The target is IstB, the putative ATP-binding protein of the bacterial insertion sequence IS21: MGEINVKAQSISLYCKQLKLPTFCDYENMIRQMDTNMSYEDFLLALLRVENDQRQENNRKRRIKAAKYPYLKTLDEFDTSRLKHVKEPFIFELSECDYIDKHQNIVMIGNPGTGKTHLAISLGLKACTLGYSVKFYNAASLATELVEASEYKRLAKLEKQLSKVDLLILDELSYLSFNRHQSDLLFKVISDRSEKGSIIITTNLEFSRWTELFDNPIMVAALVDRITFRSYVLNMNGDSYRKDSNSK

The starting design is a minibinder of 66 residues: SIRLRIDEEYRQDGYLILVYYVPNRDFYEALLQIYDKYKDTFSHIKIEMDDENATITIYFNEALLQ

Structure prediction before any mutation:
Amino acid sequence: MGEINVKAQSISLYCKQLKLPTFCDYENMIRQMDTNMSYEDFLLALLRVENDQRQENNRKRRIKAAKYPYLKTLDEFDTSRLKHVKEPFIFELSECDYIDKHQNIVMIGNPGTGKTHLAISLGLKACTLGYSVKFYNAASLATELVEASEYKRLAKLEKQLSKVDLLILDELSYLSFNRHQSDLLFKVISDRSEKGSIIITTNLEFSRWTELFDNPIMVAALVDRITFRSYVLNMNGDSYRKDSNSK
Amino acid sequence: SIRLRIDEEYRQDGYLILVYYVPNRDFYEALLQIYDKYKDTFSHIKIEMDDENATITIYFNEALLQ
């Protein structure tokens, strides 16, 4: 009761002051010690548990900040319906070298082949590896940019977007972007050129992007900026939506 | 439409690498032609553009072809 209680109280106090919550559970680690574990082994074990918990908390924080519409992992991704893209290349992308190199990914394919699932899954891997990510539906971002412009918050929003390592623009297939929306989206994409990575999902081949925007010169510049250093994935295949009757 | 010219074609480390000269730096039109040519053949293409030399370099991993 005496010296053991005083040491336990002091340890608990320092754990709280130094923000080391897993060290407060050191008694469980003592019970796991064997006769071959040195003092250094014990210290390393405590540090490893604290570090692992911090990395998990940081991962969770990055995932929450990204604002994914739902969470889907690469393990859940089914490539069997894709005509061209295969698992070895998906694994290569999941290593996130493209983010370090500021390269873009453009996923083009018919609806219901898993483009959004793959984009979210790659974003989740990026969050796990310590990258900051933001996910937007492309039409929703266009609306948010216009609102930010109207309320004189555009520069703040653009700065927030410029700080993330990976920007995901999902469903760049909406056919009614007006000129103001198009100009704002172009600026976001162009400002990231060689400074950050973008994943784009769309069902429109590049020749049809003139249907998204009402300025053909801007479309040419936009496509040039996106594809300058990029991967273009052929995401055509059998639609999952065709199976909705059985699903 | 523009007439694309392959300046270099070679294989390295399992990749087929095509270097296209892009007349007048019409990169958008060049990309449309290259994409349409290869989109049904490859799982993906890696693209690198070079403004100074007016080239598009296309990389694909032949082992990942269907």

At the modelled site, the binder's third strand runs along target residues F228 to N234, joined to them by backbone hydrogen bonds. The binder's first helix covers a neighbouring, largely nonpolar surface that includes target I108, F206, V223 and T227, with E205 at its edge. All structures and effects on binding described here are computed, not measured.

Trial 1 introduces D40K in the loop after the binder's helix, and the variant is predicted to bind better. Aspartate and lysine alike only graze target H84, so the contacts do not explain the gain, although the reversal of charge may matter at longer range. D40K is carried forward in the running best.

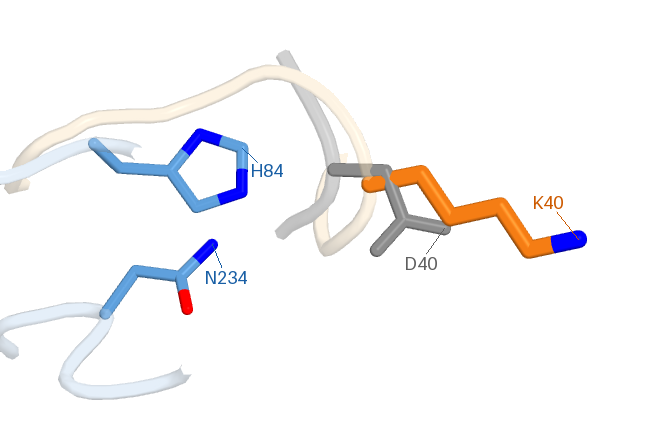
D40K is shown with the old side chain in gray, the new one in orange, and target H84 and N234 in blue. Each close-up shows one of several predicted models, with close polar atoms joined by dashes; only those that persist from model to model count as bonds in the text.

In trial 2, Y28L in the helix makes the modelled interaction much weaker. The tyrosine hydrogen bonds to the backbone of target F206 and rests against V219, A220 and V223, whereas the leucine variant cannot be placed reliably. Leucine lacks both the hydroxyl and the broad ring, and either loss could be responsible.

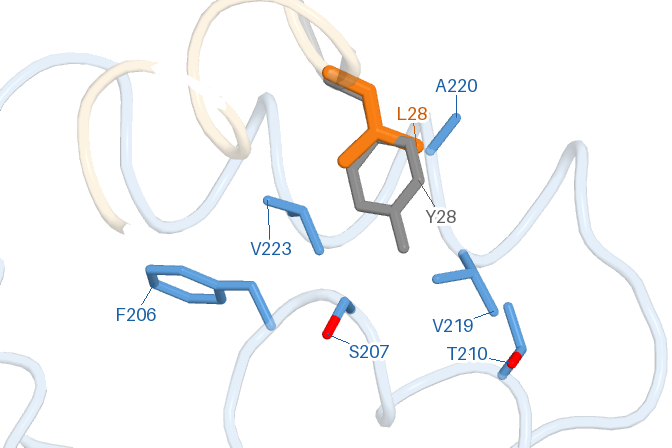
Y28L is shown with target F206, V219, A220 and V223.

Trial 3, L32M, is predicted to impair binding. The helix leucine touches target F206 and S207, but methionine retains only F206. Binder Y28 also loses its hydrogen bond to F206, and binder L31 its contact there, suggesting that the flexible side chain seats the helix less well.

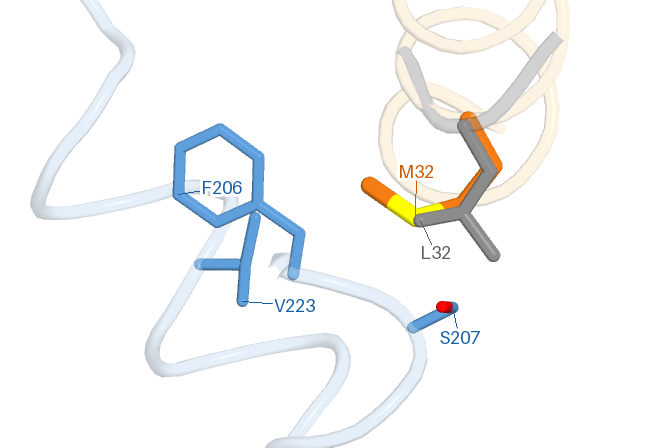
L32M appears beside target F206, S207 and V223.

With H44E in the third strand, the design of trial 4 is expected to be a weaker binder. Both side chains lie against target F89 and L233, and binder I47 gains a contact with target V232. A carboxylate probably suits these nonpolar neighbours less than the histidine ring does.

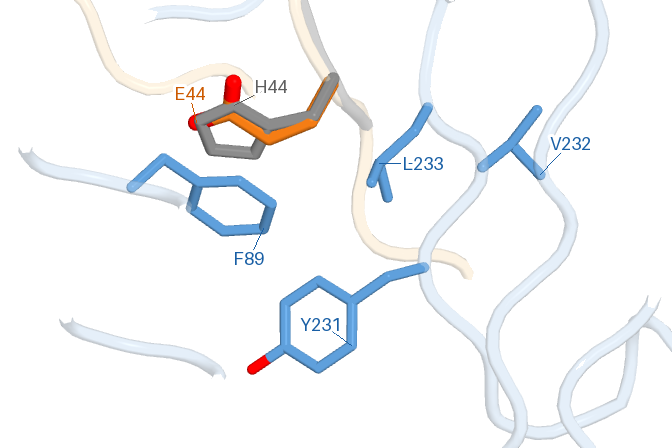
H44E is drawn with target F89, Y231, V232 and L233.

Trial 5 places L31M in the helix and is far inferior by the score. Leucine spans target F206 and T227, while methionine reaches only T227. Although binder Y35 gains target V232, binder Y28 loses its hydrogen bond, and binder F42 loses its contact with target V232 and its backbone bond to N234. The shape of leucine seems to help position its neighbours.

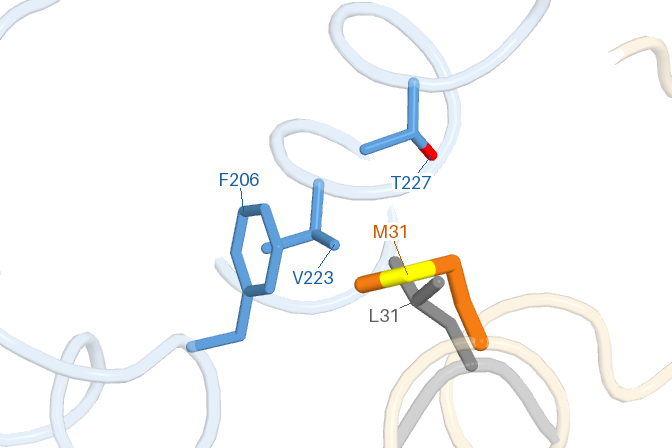
L31M is shown with target F206, V223 and T227.

The loop substitution T41V, in trial 6, gives a design predicted to bind worse. Either residue makes only glancing contact with target H84. Binder D36 now sits near target E205, however, and repulsion between these acids may contribute.

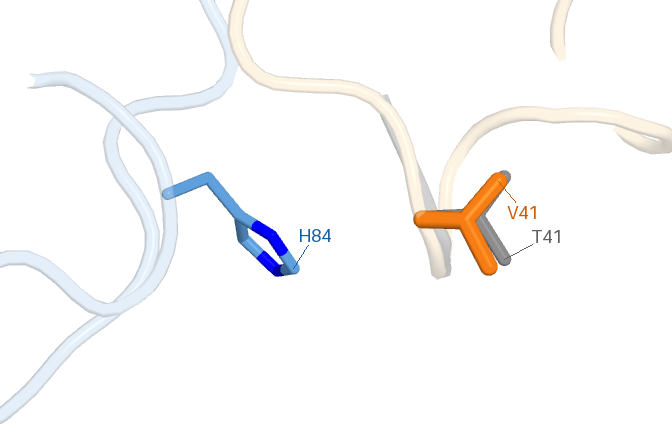
T41V appears beside target H84.

Trial 7 tests Y35I, which is predicted to impair binding severely. From the helix, the tyrosine reaches target I108, E205 and F206; with isoleucine, no dependable arrangement of the complex emerges. A short, branched side chain presumably cannot cover the same surface as the ring.

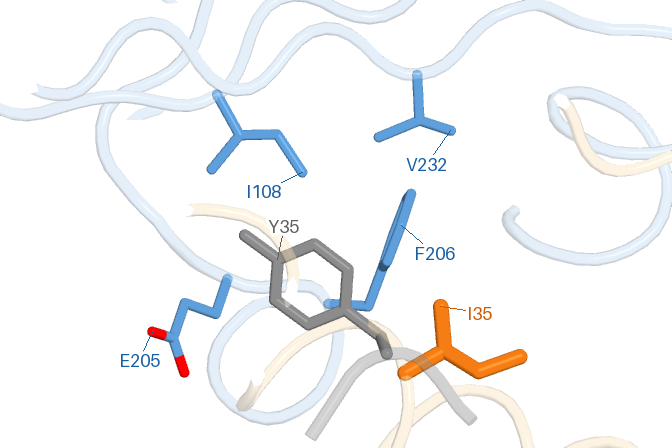
The Y35I variant is laid onto the earlier design's pose, with target I108, E205, F206 and V232.

The modelled interaction gets weaker with S43T, at the start of the third strand, in trial 8. Threonine preserves the contact with target H84 and the backbone pairing with N234, but loses the serine's hydrogen bond to the H84 backbone. The added methyl group may turn the hydroxyl away from that partner.

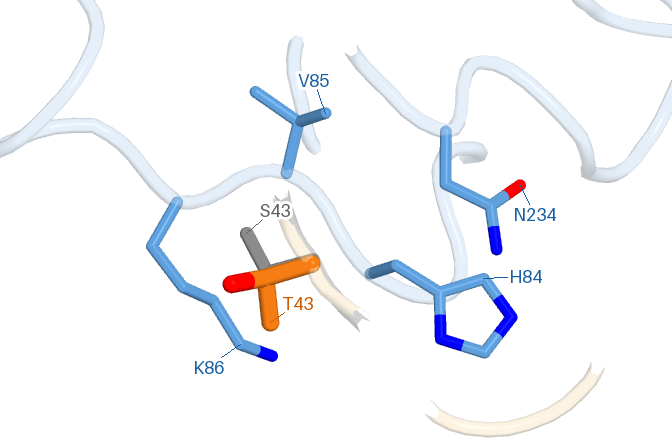
S43T is drawn with target H84, V85, K86 and N234.

Trial 9 introduces Y35R, and the variant is expected to be a much weaker binder. The tyrosine's fit against target I108, E205 and F206 gives way to an uncertain placement of the binder. Arginine could in principle pair with E205, but length and charge appear not to replace an aromatic face.

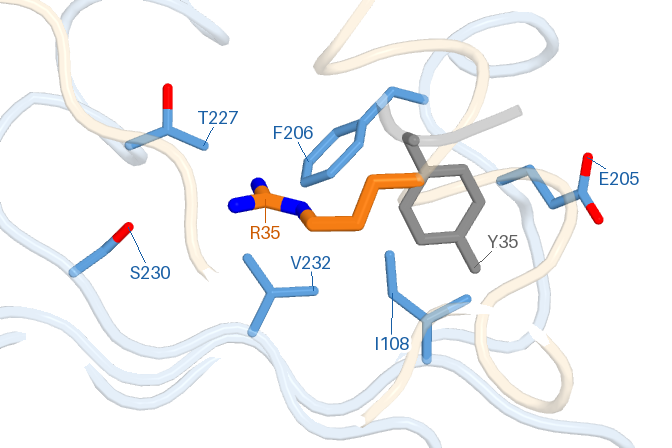
The Y35R variant is laid onto the earlier design's pose, among target residues including I108, E205 and F206.

In trial 10, K40E is inferior by the score. Where lysine only brushes target H84, glutamate forms a salt bridge with target K83, and binder Y35 and S43 gain contacts. Yet binder F42 comes away from target V232 and N234, and binder D36 approaches the like charge of target E205. These costs may outweigh the new bridge, and the running best keeps K40.

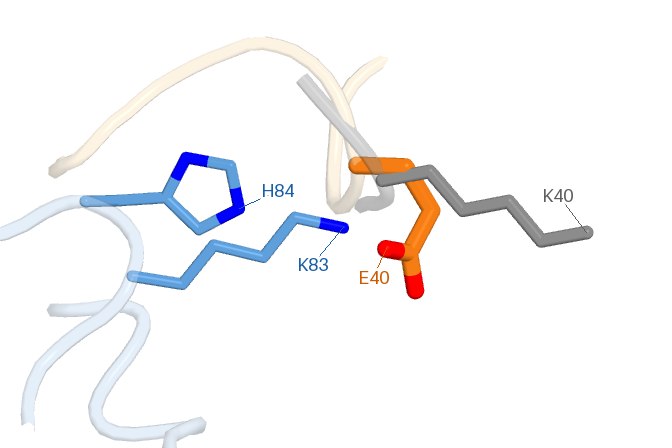
K40E is shown with target K83 and H84.

Trial 11, F27H in the helix, is predicted to bind far worse. Phenylalanine leans against target D224, whereas histidine finds no lasting partner and the binder adopts a different pose. The large nonpolar ring may help set the orientation of the helix.

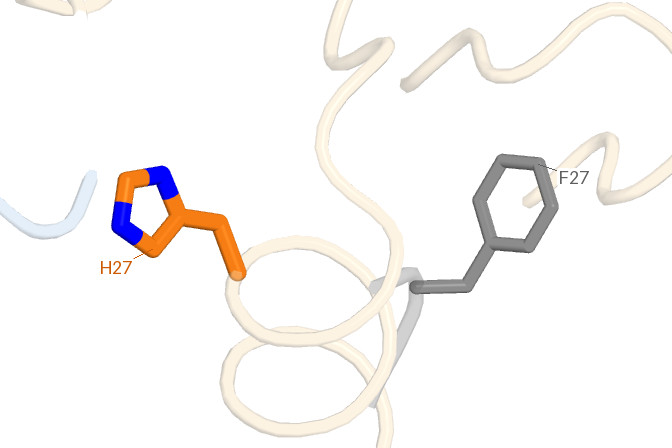
F27H is shown with the old binder laid onto the new pose and no target residue close enough to draw.

With I45Y, in trial 12, the modelled interaction becomes much weaker. This strand position keeps both its backbone bond and its side-chain contact with target V232, which binder Y35 and I47 now touch as well. However, binder F42 loses target V232 and N234, and binder D36 nears target E205. The bulkier residue plausibly crowds the area and displaces the preceding loop.

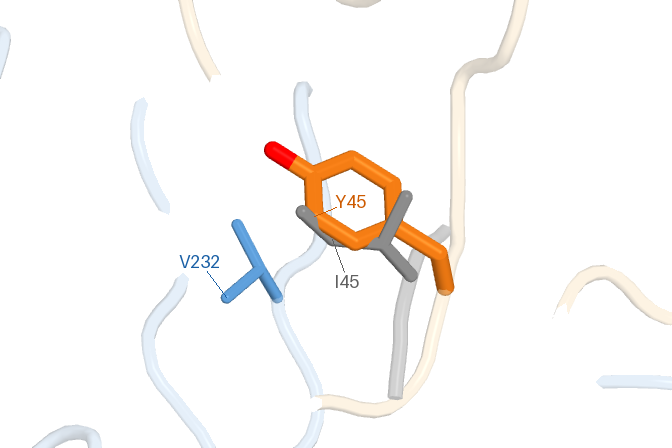
I45Y appears beside target V232.

Trial 13 shortens the binder's C-terminal side chain through Q66N and is predicted to impair binding. Neither amide engages the target consistently, so the contacts leave this result unexplained.

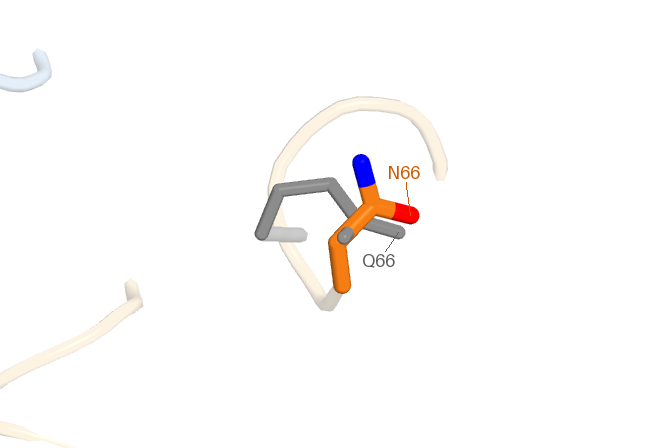
Q66N is shown with no target residue close enough to draw.

The L31V design of trial 14 is expected to be a far weaker binder. Valine retains target F206 and T227 and adds V223, but binder Y28 loses its hydrogen bond to F206, as it does with L31M. Target V232 also exchanges binder I45 for Y35, and binder D36 moves close to target E205. The smaller side chain may reach its partners only by shifting the helix.

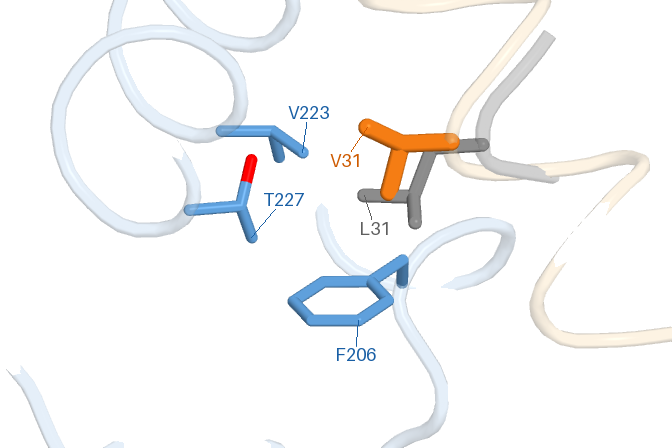
L31V is drawn with target F206, V223 and T227.

In trial 15, I47L in the third strand proves far inferior by the score. The backbone bond to target S230 survives, but the side chain no longer meets T227. Binder F42 also loses target V232 and N234, and gains elsewhere, including a hydrogen bond from binder Y35 to target E205, do not compensate. Isoleucine branches next to the backbone, which probably suits both the strand and this surface.

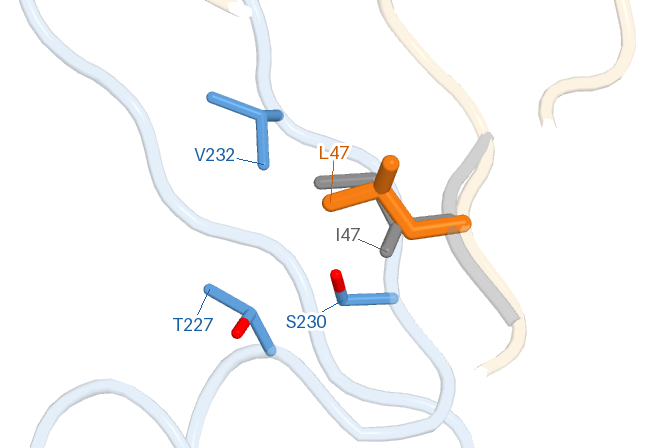
I47L is shown with target T227, S230 and V232.

Trial 16 makes the substitution F27M, and the modelled interaction weakens greatly. As with histidine, the contact with target D224 disappears without a stable replacement, and the pose changes. Nonpolar character alone thus seems insufficient, pointing to the size and shape of the phenyl ring.

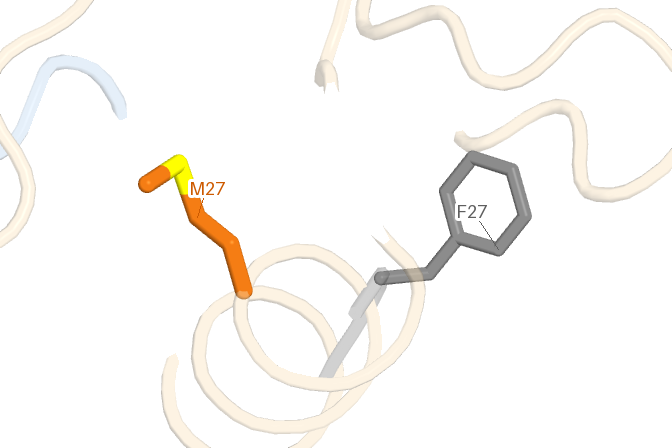
F27M is shown with the old binder laid onto the new pose and no target residue near enough to appear.

Y35L, in trial 17, yields a design predicted to bind much worse. Without the tyrosine against target I108, E205 and F206, the binder again has no well-defined position. That isoleucine, arginine and leucine behave alike suggests a need for the ring, though its role is not separated from that of the hydroxyl.

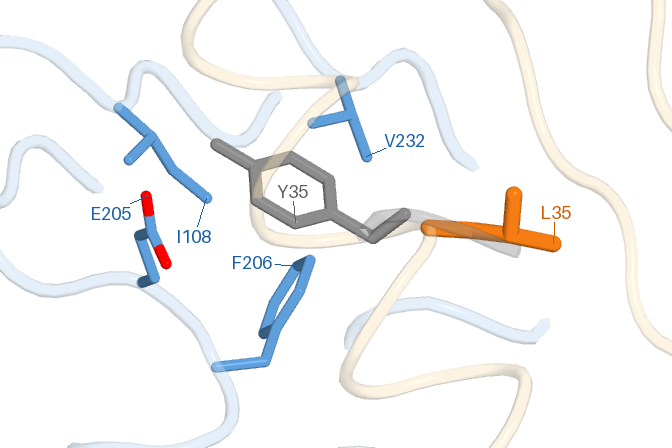
The Y35L variant is laid onto the earlier design's pose, with target I108, E205, F206 and V232.

Trial 18 places M49Q in the third strand and is predicted to improve binding. Glutamine keeps the backbone bond and side-chain contact with target F228 while giving up T227. Elsewhere, the backbones of binder D13 and G14 form hydrogen bonds to target K86, and binder Y15 settles against it. Binder Y28 loses its hydrogen bond and its contact with target V219, and binder S43 packs less closely with target H84. The benefit may come from a small shift toward K86 rather than from the amide itself. M49Q joins the running best.

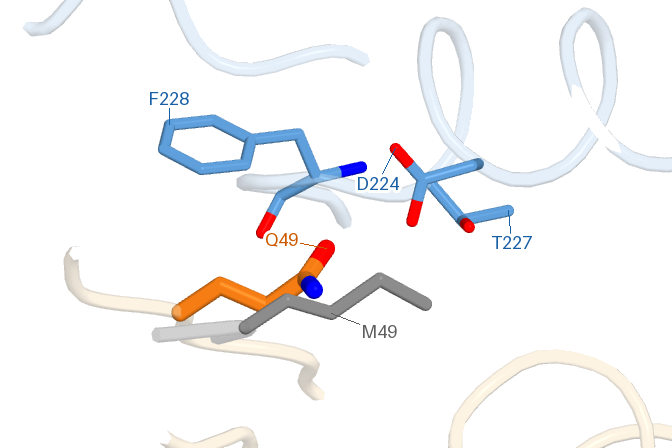
M49Q is drawn with target D224, T227 and F228.

The overall best design combines D40K and M49Q, has a confidently modelled interface, and is predicted to bind far better than the start: SIRLRIDEEYRQDGYLILVYYVPNRDFYEALLQIYDKYKKTFSHIKIEQDDENATITIYFNEALLQ

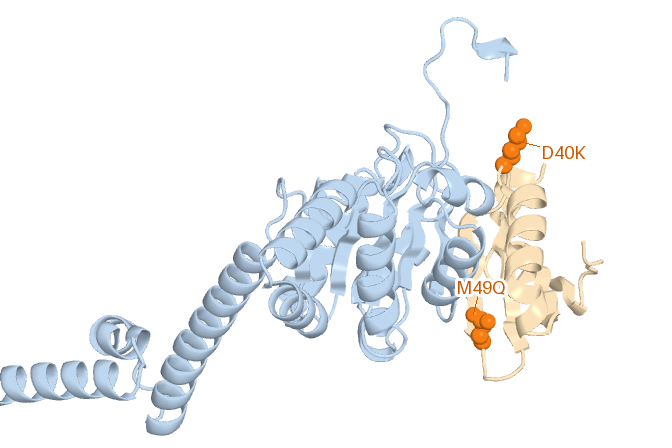
The whole final complex is shown with the target in pale blue, the binder in pale orange, and the D40K and M49Q side chains as orange spheres.

The predictions favor a binder that pairs a strand with target F228 to N234 and lays a closely fitted helix over the surface around target F206. On the binder's helix, they favor aromatic residues at F27, Y28 and Y35 and leucines at L31 and L32, with K39, which is not varied, forming a salt bridge to target E205. On the binder's strand, they favor the small hydroxyl side chain of S43, the ring of H44 against target F89 and L233, and isoleucines at I45 and I47. The predicted gains lie at the margins, with lysine at binder position 40 and glutamine at 49. The changes to avoid are replacing the helix aromatics, reshaping the fitted aliphatic residues even conservatively, and placing acids at binder positions 40 or 44. An added contact or salt bridge is a poor guide when neighbouring interactions are lost in making it.